# Fitting an antibody to a fungal glutaredoxin-like protein

This site on a glutaredoxin-like protein from Pleosporales mixes exposed hydrophobic side chains with acids, bases and backbone polar groups. A binder must cover the greasy parts without stranding their polar neighbors away from water.

Target sequence: MFRATSRLLECQVTFFTRSTCGLCDTAKAVVQNVNKTRPLQYQEINVMEPGQEKWKEVYEFDTPVVHIDKASASETTTSSLKLMHRFKEEEVTKLMDEAERS

Starting antibody Fv: VH: EVQLVQSGAEVKKPGSSVKVSCKASGGSSSIYAFSWVRQAPGQGLEWMGGIIRLLDTINYAQKFQGRVTITADESTSTAYMELSSLRSEDTAVYYCARISLEGFLIVSWGQGTLVTVSS VL: NFMLTQPHSVSESPGKTVTISCTRSSGSIGDNSVYWYQQRPGSAPTTVIYRYDQRMSGVPDRFSGSIDSSSNSASLTISGLKTEDEADYYCQSSDSSTGYVVFGGGTKLTVL

A model of the two together, with the target as the first chain:
């Protein structure tokens, strides 16, 4: 039986971005560097794309934003653990630890 | 586009309080972050305080600490600012503002509410 | 706390270029975003520039923003001046450590 059980134990990390975002490259690199040593489920939402109007309304002027959710979360929400704008790898791993305890 | 509509002009006596409302419409039914800015006649813009509900933070300018209360009613998409112990120098136009979550960028301005404090 | 200093007034002829400065008294101009607002007489302000140099939707490209770390200042530049640009202009920044928000004193732009 094949399962993605390691992916099911990995935190879900959602990166909110937009096309004209000077801080986004640096913040994305932080998340990718964490992923090199501590696997996570990465997904990315461009808030300016059609269909993302909910996230555009909340984050249009605040990207980059990253949400960290526990592996079993069915969706990311405005209540998710989050970091904004400028953050370090240590802050990401701290929130991943926090998400795993809940 | 979110539109902010404020309550009408008020005339108040010194020592009383005023509560100005600001209803958001035309977009999300939720108010995540807003602030209040006032402008005395012929003067510049003065920040009073702001609340970011997603981050559970509220900040008041030191000048207004203890006299201002900023609240929101999510069910009606309405923000409120109450200023107590009014003085003549509180005569101003009071603007509500929808803001970004960090840095307090004002994304939308209300039309303003004139509050006149006179004896 | 910090202050943002703007010239009280500037004037220039239609078609010309004007620059409005916004100087921060303490802390680095580059460590906190700078925003610019336009207020025409009798109206609520509107937002024109965010994050130093990003135009709000619908703002003409003749409006631009910049910063200069050596003078610890931000600037709003309006080229091809039109009479409709006559307004008061305010910069805004913050202190990220305290959440404290400051507006500049405002600049009255007259288009002669």
């Amino acid at each position: 039986m094949f399962r993605a059980t390691s992916r099911l134990l990995e935190c879900q990390v959602t990166f909110f971005t937009r096309s004209t975002c000077g801080l986004c490259d640096t913040a994305k690199a932080v998340v990718q560097n964490v992923n090199k040593t501590r696997p996570l489920q990465y997904q990315e939402i461009n808030v300016m794309e059609p269909g993302q109007e909910k996230w555009k309304e909340v984050y249009e002027f605040d990207t980059p934003v990253v949400h960290i959710d526990k592996a079993s979360a069915s969706e990311t929400t405005t209540s998710s653990l989050k970091l904004m704008h400028r953050f370090k790898e240590e802050e990401v791993t701290k929130l991943m630890d926090e998400a795993e305890r809940s | 586009e979110v539109q902010l509509v404020q309550s009408g002009a008020e005339v108040k006596k010194p020592g009383s309080s005023v509560k100005v409302s600001c209803k958001a419409s035309g977009g999300s039914s939720s108010i995540y972050a807003f602030s209040w800015v006032r402008q005395a006649p012929g003067q510049g813009l003065e920040w009073m305080g702001g609340i970011i509900r997603l981050l559970d933070t509220i900040n008041y300018a030191q000048k207004f600490q203890g006299r201002v209360t900023i609240t929101a009613d999510e069910s009606t998409s309405t923000a409120y600012m109450e200023l107590s112990s009014l003085r003549s120098e509180d005569t101003a136009v009071y603007y509500c503002a929808r803001i970004s979550l960090e840095g307090f960028l004002i994304v939308s301005w209300g039309q303003g509410t004139l509050v006149t404090v006179s004896s | 706390n910090f202050m943002l200093t703007q010239p009280h007034s500037v004037s220039e002829s239609p078609g010309k270029t004007v620059t409005i400065s916004c100087t921060r008294s303490s802390g680095s101009i580059g460590d906190n975003s700078v925003y610019w607002y336009q207020q025409r007489p009798g109206s609520a302000p509107t937002t024109v520039i965010y994050r130093y140099d990003q135009r709000m939707s619908g703002v003409p490209d003749r409006f631009s923003g910049s910063i200069d770390s050596s003078s610890n200042s931000a600037s709003l530049t309006i080229s091809g001046l039109k009479t409709e640009d006559e307004a008061d202009y305010y910069c805004q920044s913050s202190d990220s450590s305290t959440g404290y928000v400051v507006f500049g004193g405002g600049t009255k732009l007259t288009v002669l």

Structures and outcomes are computed, not measured, with binding changes reflecting how a prediction model scores each interface. Antibody residues are marked HC (heavy chain) or LC (light chain) and numbered sequentially along each chain; unmarked residues are the target's. Each trial modifies the baseline, the best design so far.

## The D62 loop and its flanks

Q: Trial 1 makes HC L101K and LC R51Y. The leucine touches Y59, D62 and M84, while the arginine hydrogen-bonds to H85 and the T63 backbone. What happens?

A: The pair scores far below the baseline, and the antibody cannot be placed reliably. Burying a lysine or losing the arginine's bonds could be responsible.

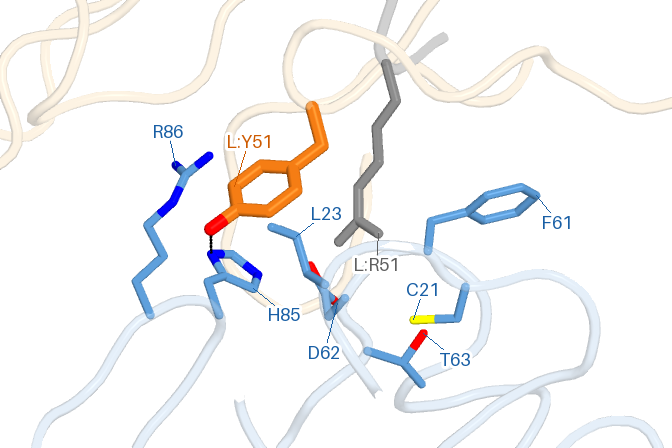
LC R51Y near T63 and H85, with the old side chain gray, the new one orange and target residues blue. The close-ups each come from a single predicted structure, whose polar contacts are dashed; some don't hold up in repeat predictions, and the text doesn't count them.

Q: Trial 2 combines HC L55F, HC I99T and LC Q54E. Only the glutamine reaches the target, grazing T20. How does it fare?

A: The set is predicted to be harmless, but brings no gain and is dropped. HC F55 meets M84 and HC R98 bonds to the E57 backbone, while HC L54 leaves T78, perhaps an even trade.

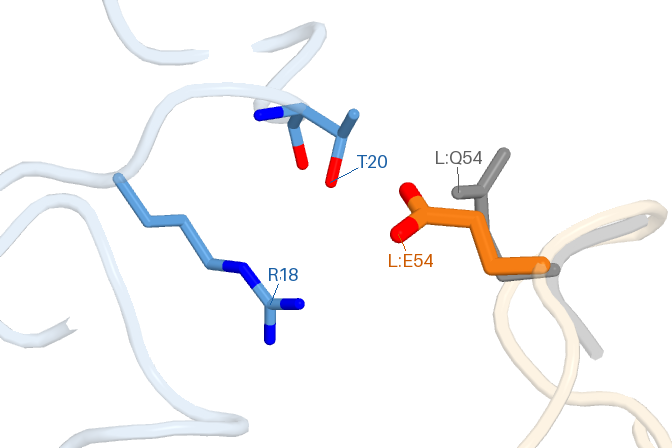
LC Q54E beside R18 and T20.

Q: Trial 3 makes HC L55F, HC L101H and LC G30R. HC L55 lacks a steady partner, HC L101 lies against Y59, D62 and M84, and the glycine brushes R86. What follows?

A: This scores above the baseline, and all three replacements carry forward. HC F55 rests on K82 and M84. HC H101 keeps its backbone bond to D62 and adds a hydrogen bond to the V58 backbone, though HC E102 loses one to H85. LC R30 finds no steady contact, so the heavy-chain changes are the likelier contributors.

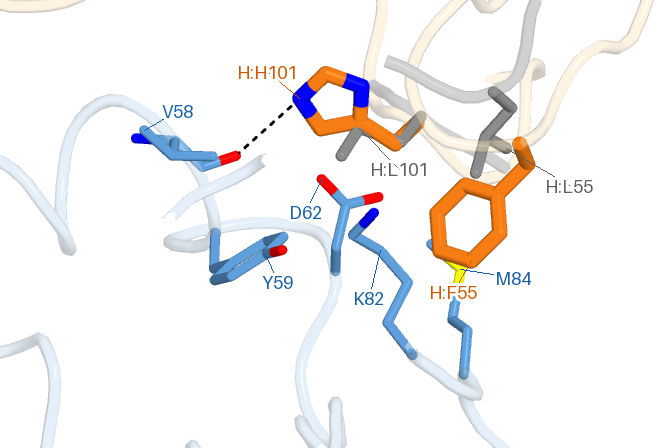
HC L101H and HC L55F among V58, Y59, D62, K82 and M84.

## The E57–Y59 helix

Q: HC Y32 lies against E57 and hydrogen-bonds to it. What does HC Y32H do in trial 4?

A: It is predicted to be harmful. Histidine only skims V58 and T78, probably being too short to make tyrosine's bond.

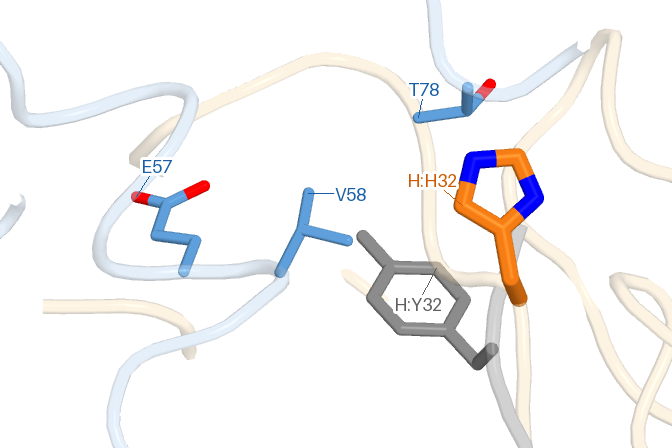
HC Y32H near E57, V58 and T78.

Q: Trial 5 pairs HC S29Y with HC H101K. The serine's backbone bonds to E57, and the histidine contacts V58, Y59 and D62. What is the result?

A: The variant is far inferior by the score, with no dependable pose. Both trials with lysine here end this way, suggesting that its charge suits the spot poorly despite nearby D62, though neither isolates it.

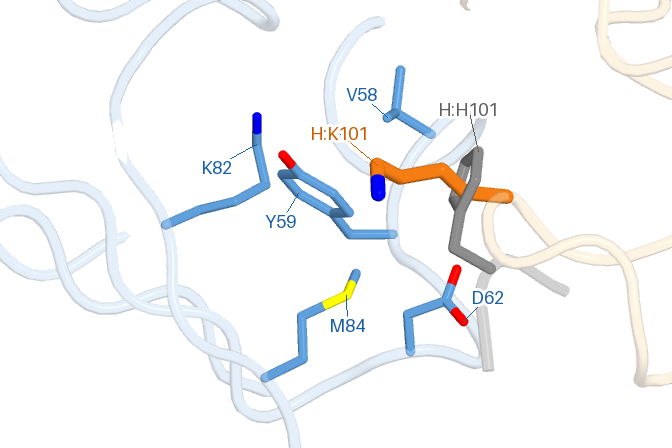
HC H101K beside V58, Y59 and D62.

Q: In trial 6, HC I31L changes a residue that grazes T78. How do the isomers compare?

A: Leucine scores below isoleucine. It grazes V58 instead, and such faint contacts do not explain the loss.

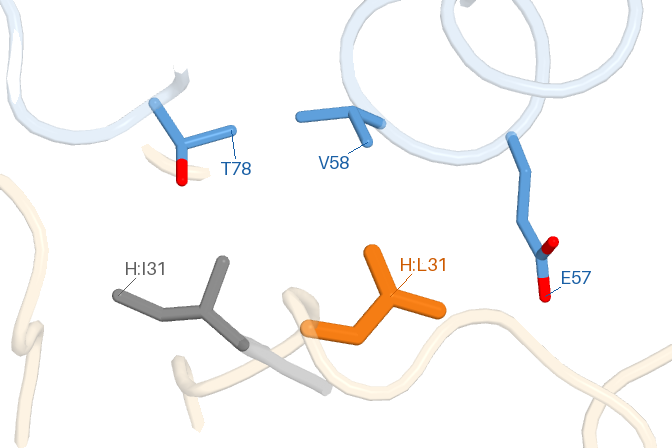
HC I31L near V58 and T78.

Q: Trial 7 makes HC Y32H, HC H101I and HC E102D. The tyrosine bonds to E57, the histidine to V58 and D62, and the glutamate touches D62, M84 and H85. What is the verdict?

A: Together they are predicted to be harmful. The side-chain bonds to E57 and V58 disappear, and HC D102 sits near the like-charged D62. HC Y32H is already costly alone, so the others' share is unclear.

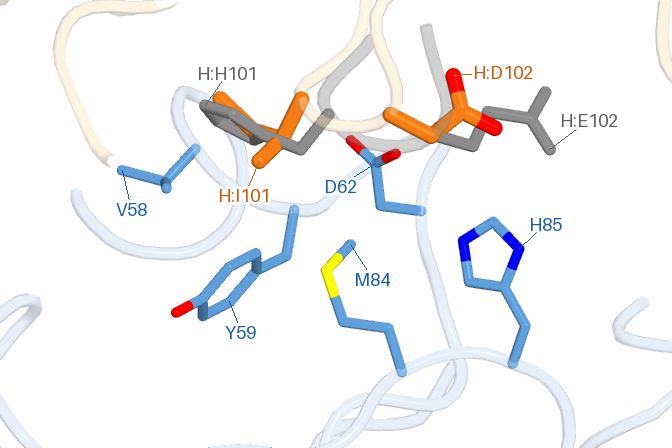
HC H101I and HC E102D among V58, D62, M84 and H85.

## Around F61 and M84

Q: Trial 8 combines HC H101F, at the residue bonded to V58, with LC Y50I, at a framework residue lying against F61. Where does it land?

A: It scores below the baseline. Phenylalanine packs broadly but cannot make histidine's side-chain bond. LC I50 still meets F61, while HC L105 loses it. Either loss could matter.

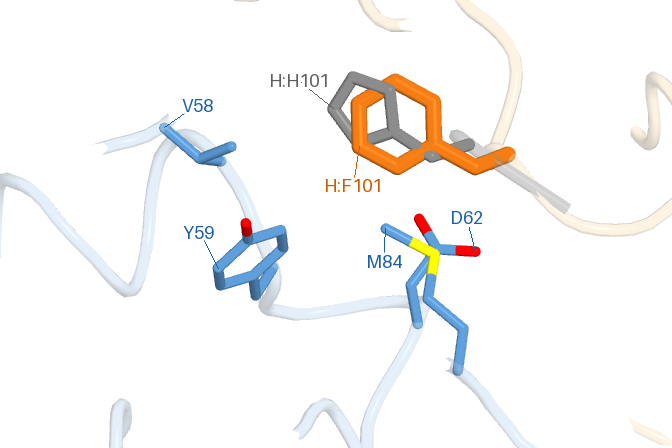
HC H101F among V58, Y59, D62 and M84.

Q: Trial 9 makes HC S28N, HC Y32H and LC Y50V. The first two positions hydrogen-bond to E57, and the third touches F61. What happens?

A: The score falls far below the baseline. HC N28 touches E57 without bonding, and the other two lose steady contact, probably loosening two parts of the interface at once.

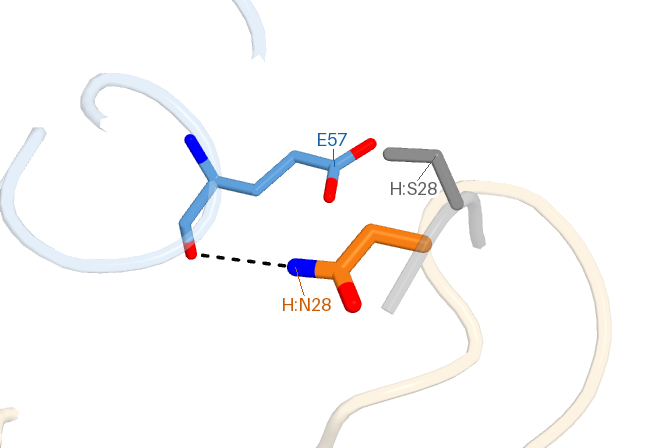
HC S28N beside E57, with the old binder laid onto the new pose.

Q: HC F55 covers K82 and M84, and HC L105 meets F61. How do HC F55I and HC L105W fare in trial 10?

A: They are predicted to be very harmful. Isoleucine loses both partners. Tryptophan retains F61, but the HC H101 bond to V58 and the LC R51 bond to F61 break, perhaps because its bulk displaces neighbors.

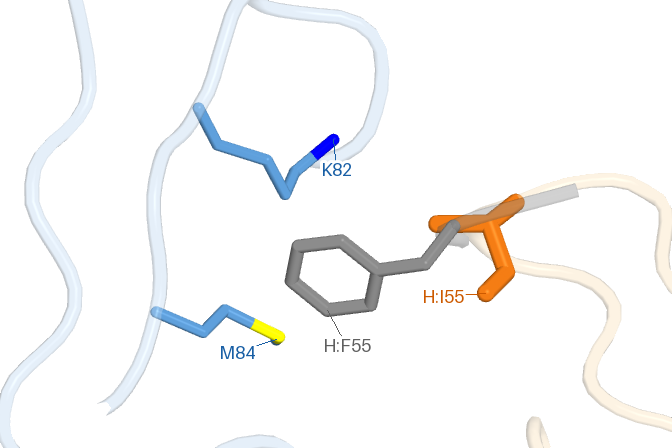
HC F55I near K82 and M84.

Q: Trial 11 makes HC H101L, LC M56P and LC Y100D. The histidine bonds to V58, the methionine touches F61, and the tyrosine has no steady target partner. What follows?

A: This design is far inferior by the score. The V58 bond goes, proline scarcely reaches F61, and HC E102 loses its backbone bond to D62. These losses plausibly add up.

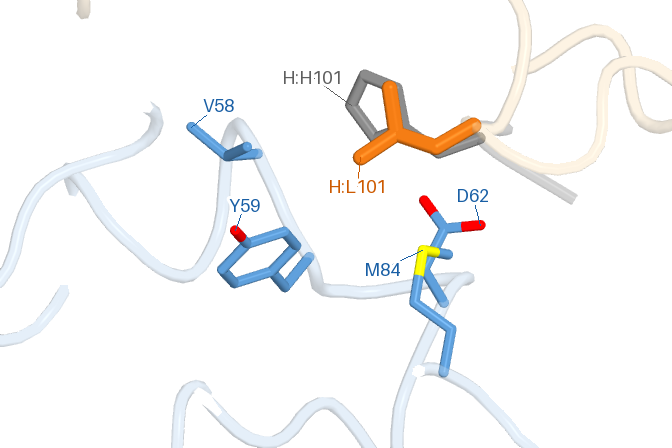
HC H101L among V58, Y59, D62 and M84.

Q: Trial 12 combines HC L54F, HC G103R and LC Y100D. Only the leucine has a steady contact, with T78. What is the effect?

A: The combination scores far below the baseline. HC F54 moves onto K82 and M84, while HC F55 loses K82 and HC H101 loses V58. The adjacent rings may compete, although the new charges could also hurt.

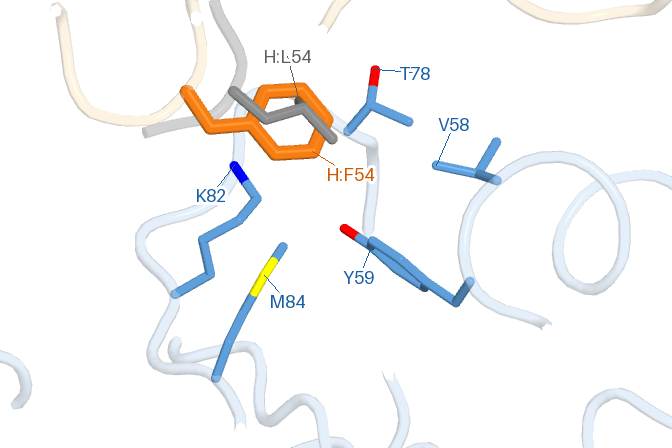
HC L54F near T78, K82 and M84.

## The E57 and T78 edge

Q: HC S28 bonds to E57 through both backbone and side chain. What does HC S28T do in trial 13?

A: It is predicted to be helpful and joins the baseline. Threonine keeps only the backbone bond, but HC Y32 now bonds to T78 and HC R98 to the E57 backbone, while HC E102 loses its D62 bond. The branched side chain may act indirectly by repositioning its loop.

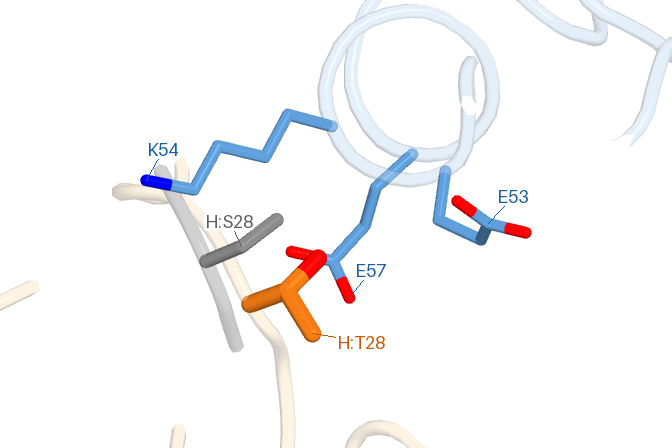
HC S28T beside E53, K54 and E57.

Q: Trial 14 makes HC T28D and HC S29R, where both existing residues hydrogen-bond to E57. How does it score?

A: It lands far below the baseline. Neither newcomer bonds to E57. That acid may repel aspartate, and arginine may be too large for serine's place.

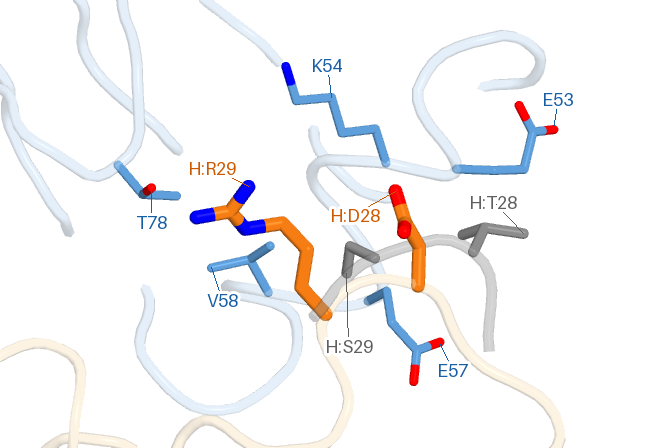
HC T28D and HC S29R near E53, K54 and E57.

Q: Trial 15 makes HC L54I, HC F55N and HC L105V. The first two positions span T78, K82 and M84, and the third meets F61. What results?

A: The set is predicted to be very harmful. HC I54 and HC N55 disengage, and valine only brushes F61. Lost hydrophobic coverage is the likely cause.

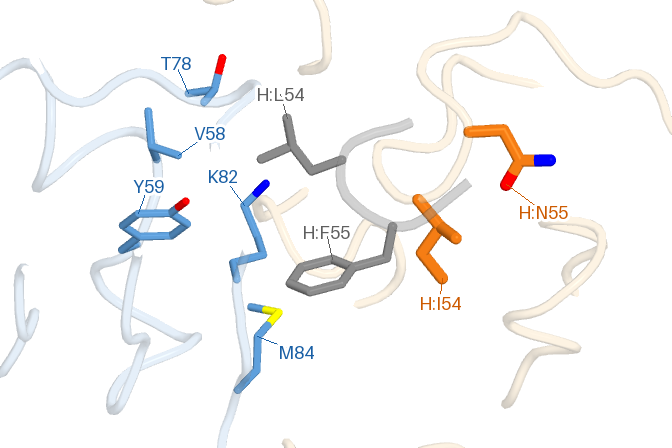
HC L54I and HC F55N near T78, K82 and M84.

Q: Trial 16 combines HC S29K, HC Y32V and HC H101V. The serine bonds to E57, the tyrosine to T78, and the histidine to V58 and D62. What is the verdict?

A: By the score, it is far inferior. All those side-chain bonds vanish. HC V101 still packs against Y59, D62 and M84, which apparently cannot compensate.

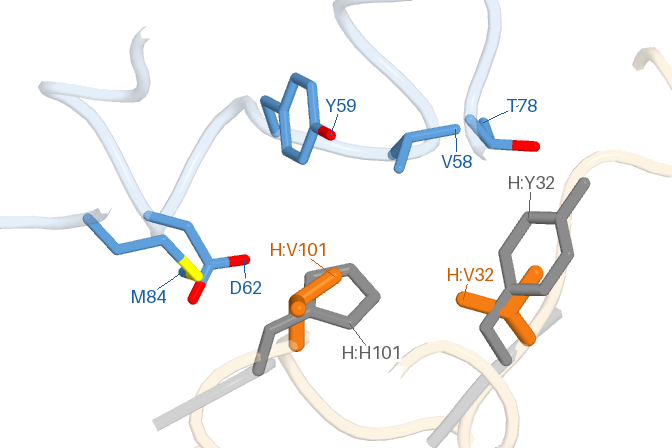
HC H101V and HC Y32V among V58, D62 and T78.

## Along F61, D62 and H85

Q: Trial 17 makes HC T28D, HC H101T and HC L105M. These positions contact E57, the patch around V58 and D62, and F61, respectively. What happens?

A: The variant scores far below the baseline. Methionine keeps F61, but aspartate leaves E57 and threonine retains only a backbone bond to D62, making those two the likelier causes.

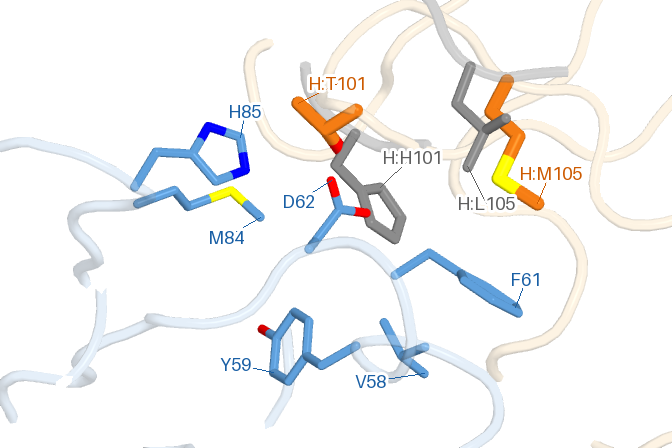
HC H101T and HC L105M near V58, F61 and D62.

Q: Trial 18 pairs HC E102V with LC Q54E. The glutamate rests on H85, and the glutamine has no steady partner. How does the pair fare?

A: It is superior by the score, and both replacements stay. The pose shifts: HC V102 packs against Y59, D62 and M84 with a backbone bond to D62, and LC E54 bonds to the G22 backbone. HC T28 and HC S29 lose their backbone bonds to E57 as HC I31 settles onto E57 and V58. Removing an acid near D62 plausibly helps, but neither replacement is tested alone.

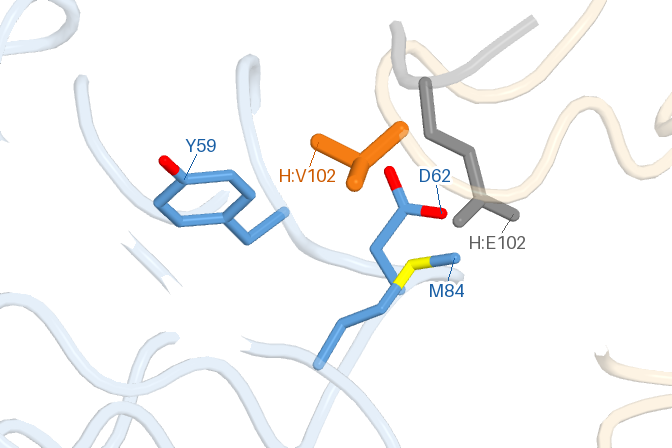
HC E102V among Y59, D62 and M84, with the old binder laid onto the new pose.

## The whole interface

Trial 18 gives the best design, with a confidently predicted interface that scores far above the start. It carries HC S28T, HC L55F, HC L101H, HC E102V, LC G30R and LC Q54E.

Final sequence: VH: EVQLVQSGAEVKKPGSSVKVSCKASGGTSSIYAFSWVRQAPGQGLEWMGGIIRLFDTINYAQKFQGRVTITADESTSTAYMELSSLRSEDTAVYYCARISHVGFLIVSWGQGTLVTVSS VL: NFMLTQPHSVSESPGKTVTISCTRSSGSIRDNSVYWYQQRPGSAPTTVIYRYDERMSGVPDRFSGSIDSSSNSASLTISGLKTEDEADYYCQSSDSSTGYVVFGGGTKLTVL

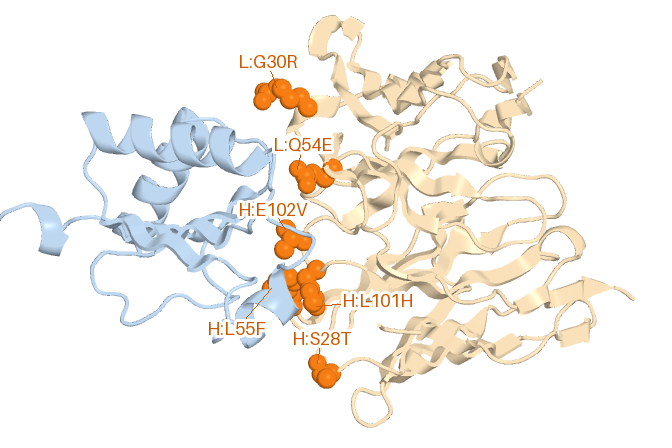
The final complex, with the target pale blue, the binder pale orange and changed side chains as orange spheres.

The predictions favor a loop at HC 100–103 that hydrogen-bonds to D62, largely through its backbone. They prefer histidine at HC 101, which both packs and bonds to V58, and a small hydrophobic residue at HC 102. Nonpolar side chains at HC 105, HC 107 and LC 56 cover F61, while LC R51 bonds to T63 and LC E54 to G22. Along the edge, they favor threonine at HC 28, serine at HC 29, isoleucine at HC 31, tyrosine at HC 32, leucine at HC 54 and phenylalanine at HC 55.

They disfavor leucine at HC 31 and histidine at HC 32. With less certainty, since the evidence comes from combined replacements, they also argue against lysine at HC 101, charges at HC 28 or HC 29, and smaller side chains at HC 55 or around F61.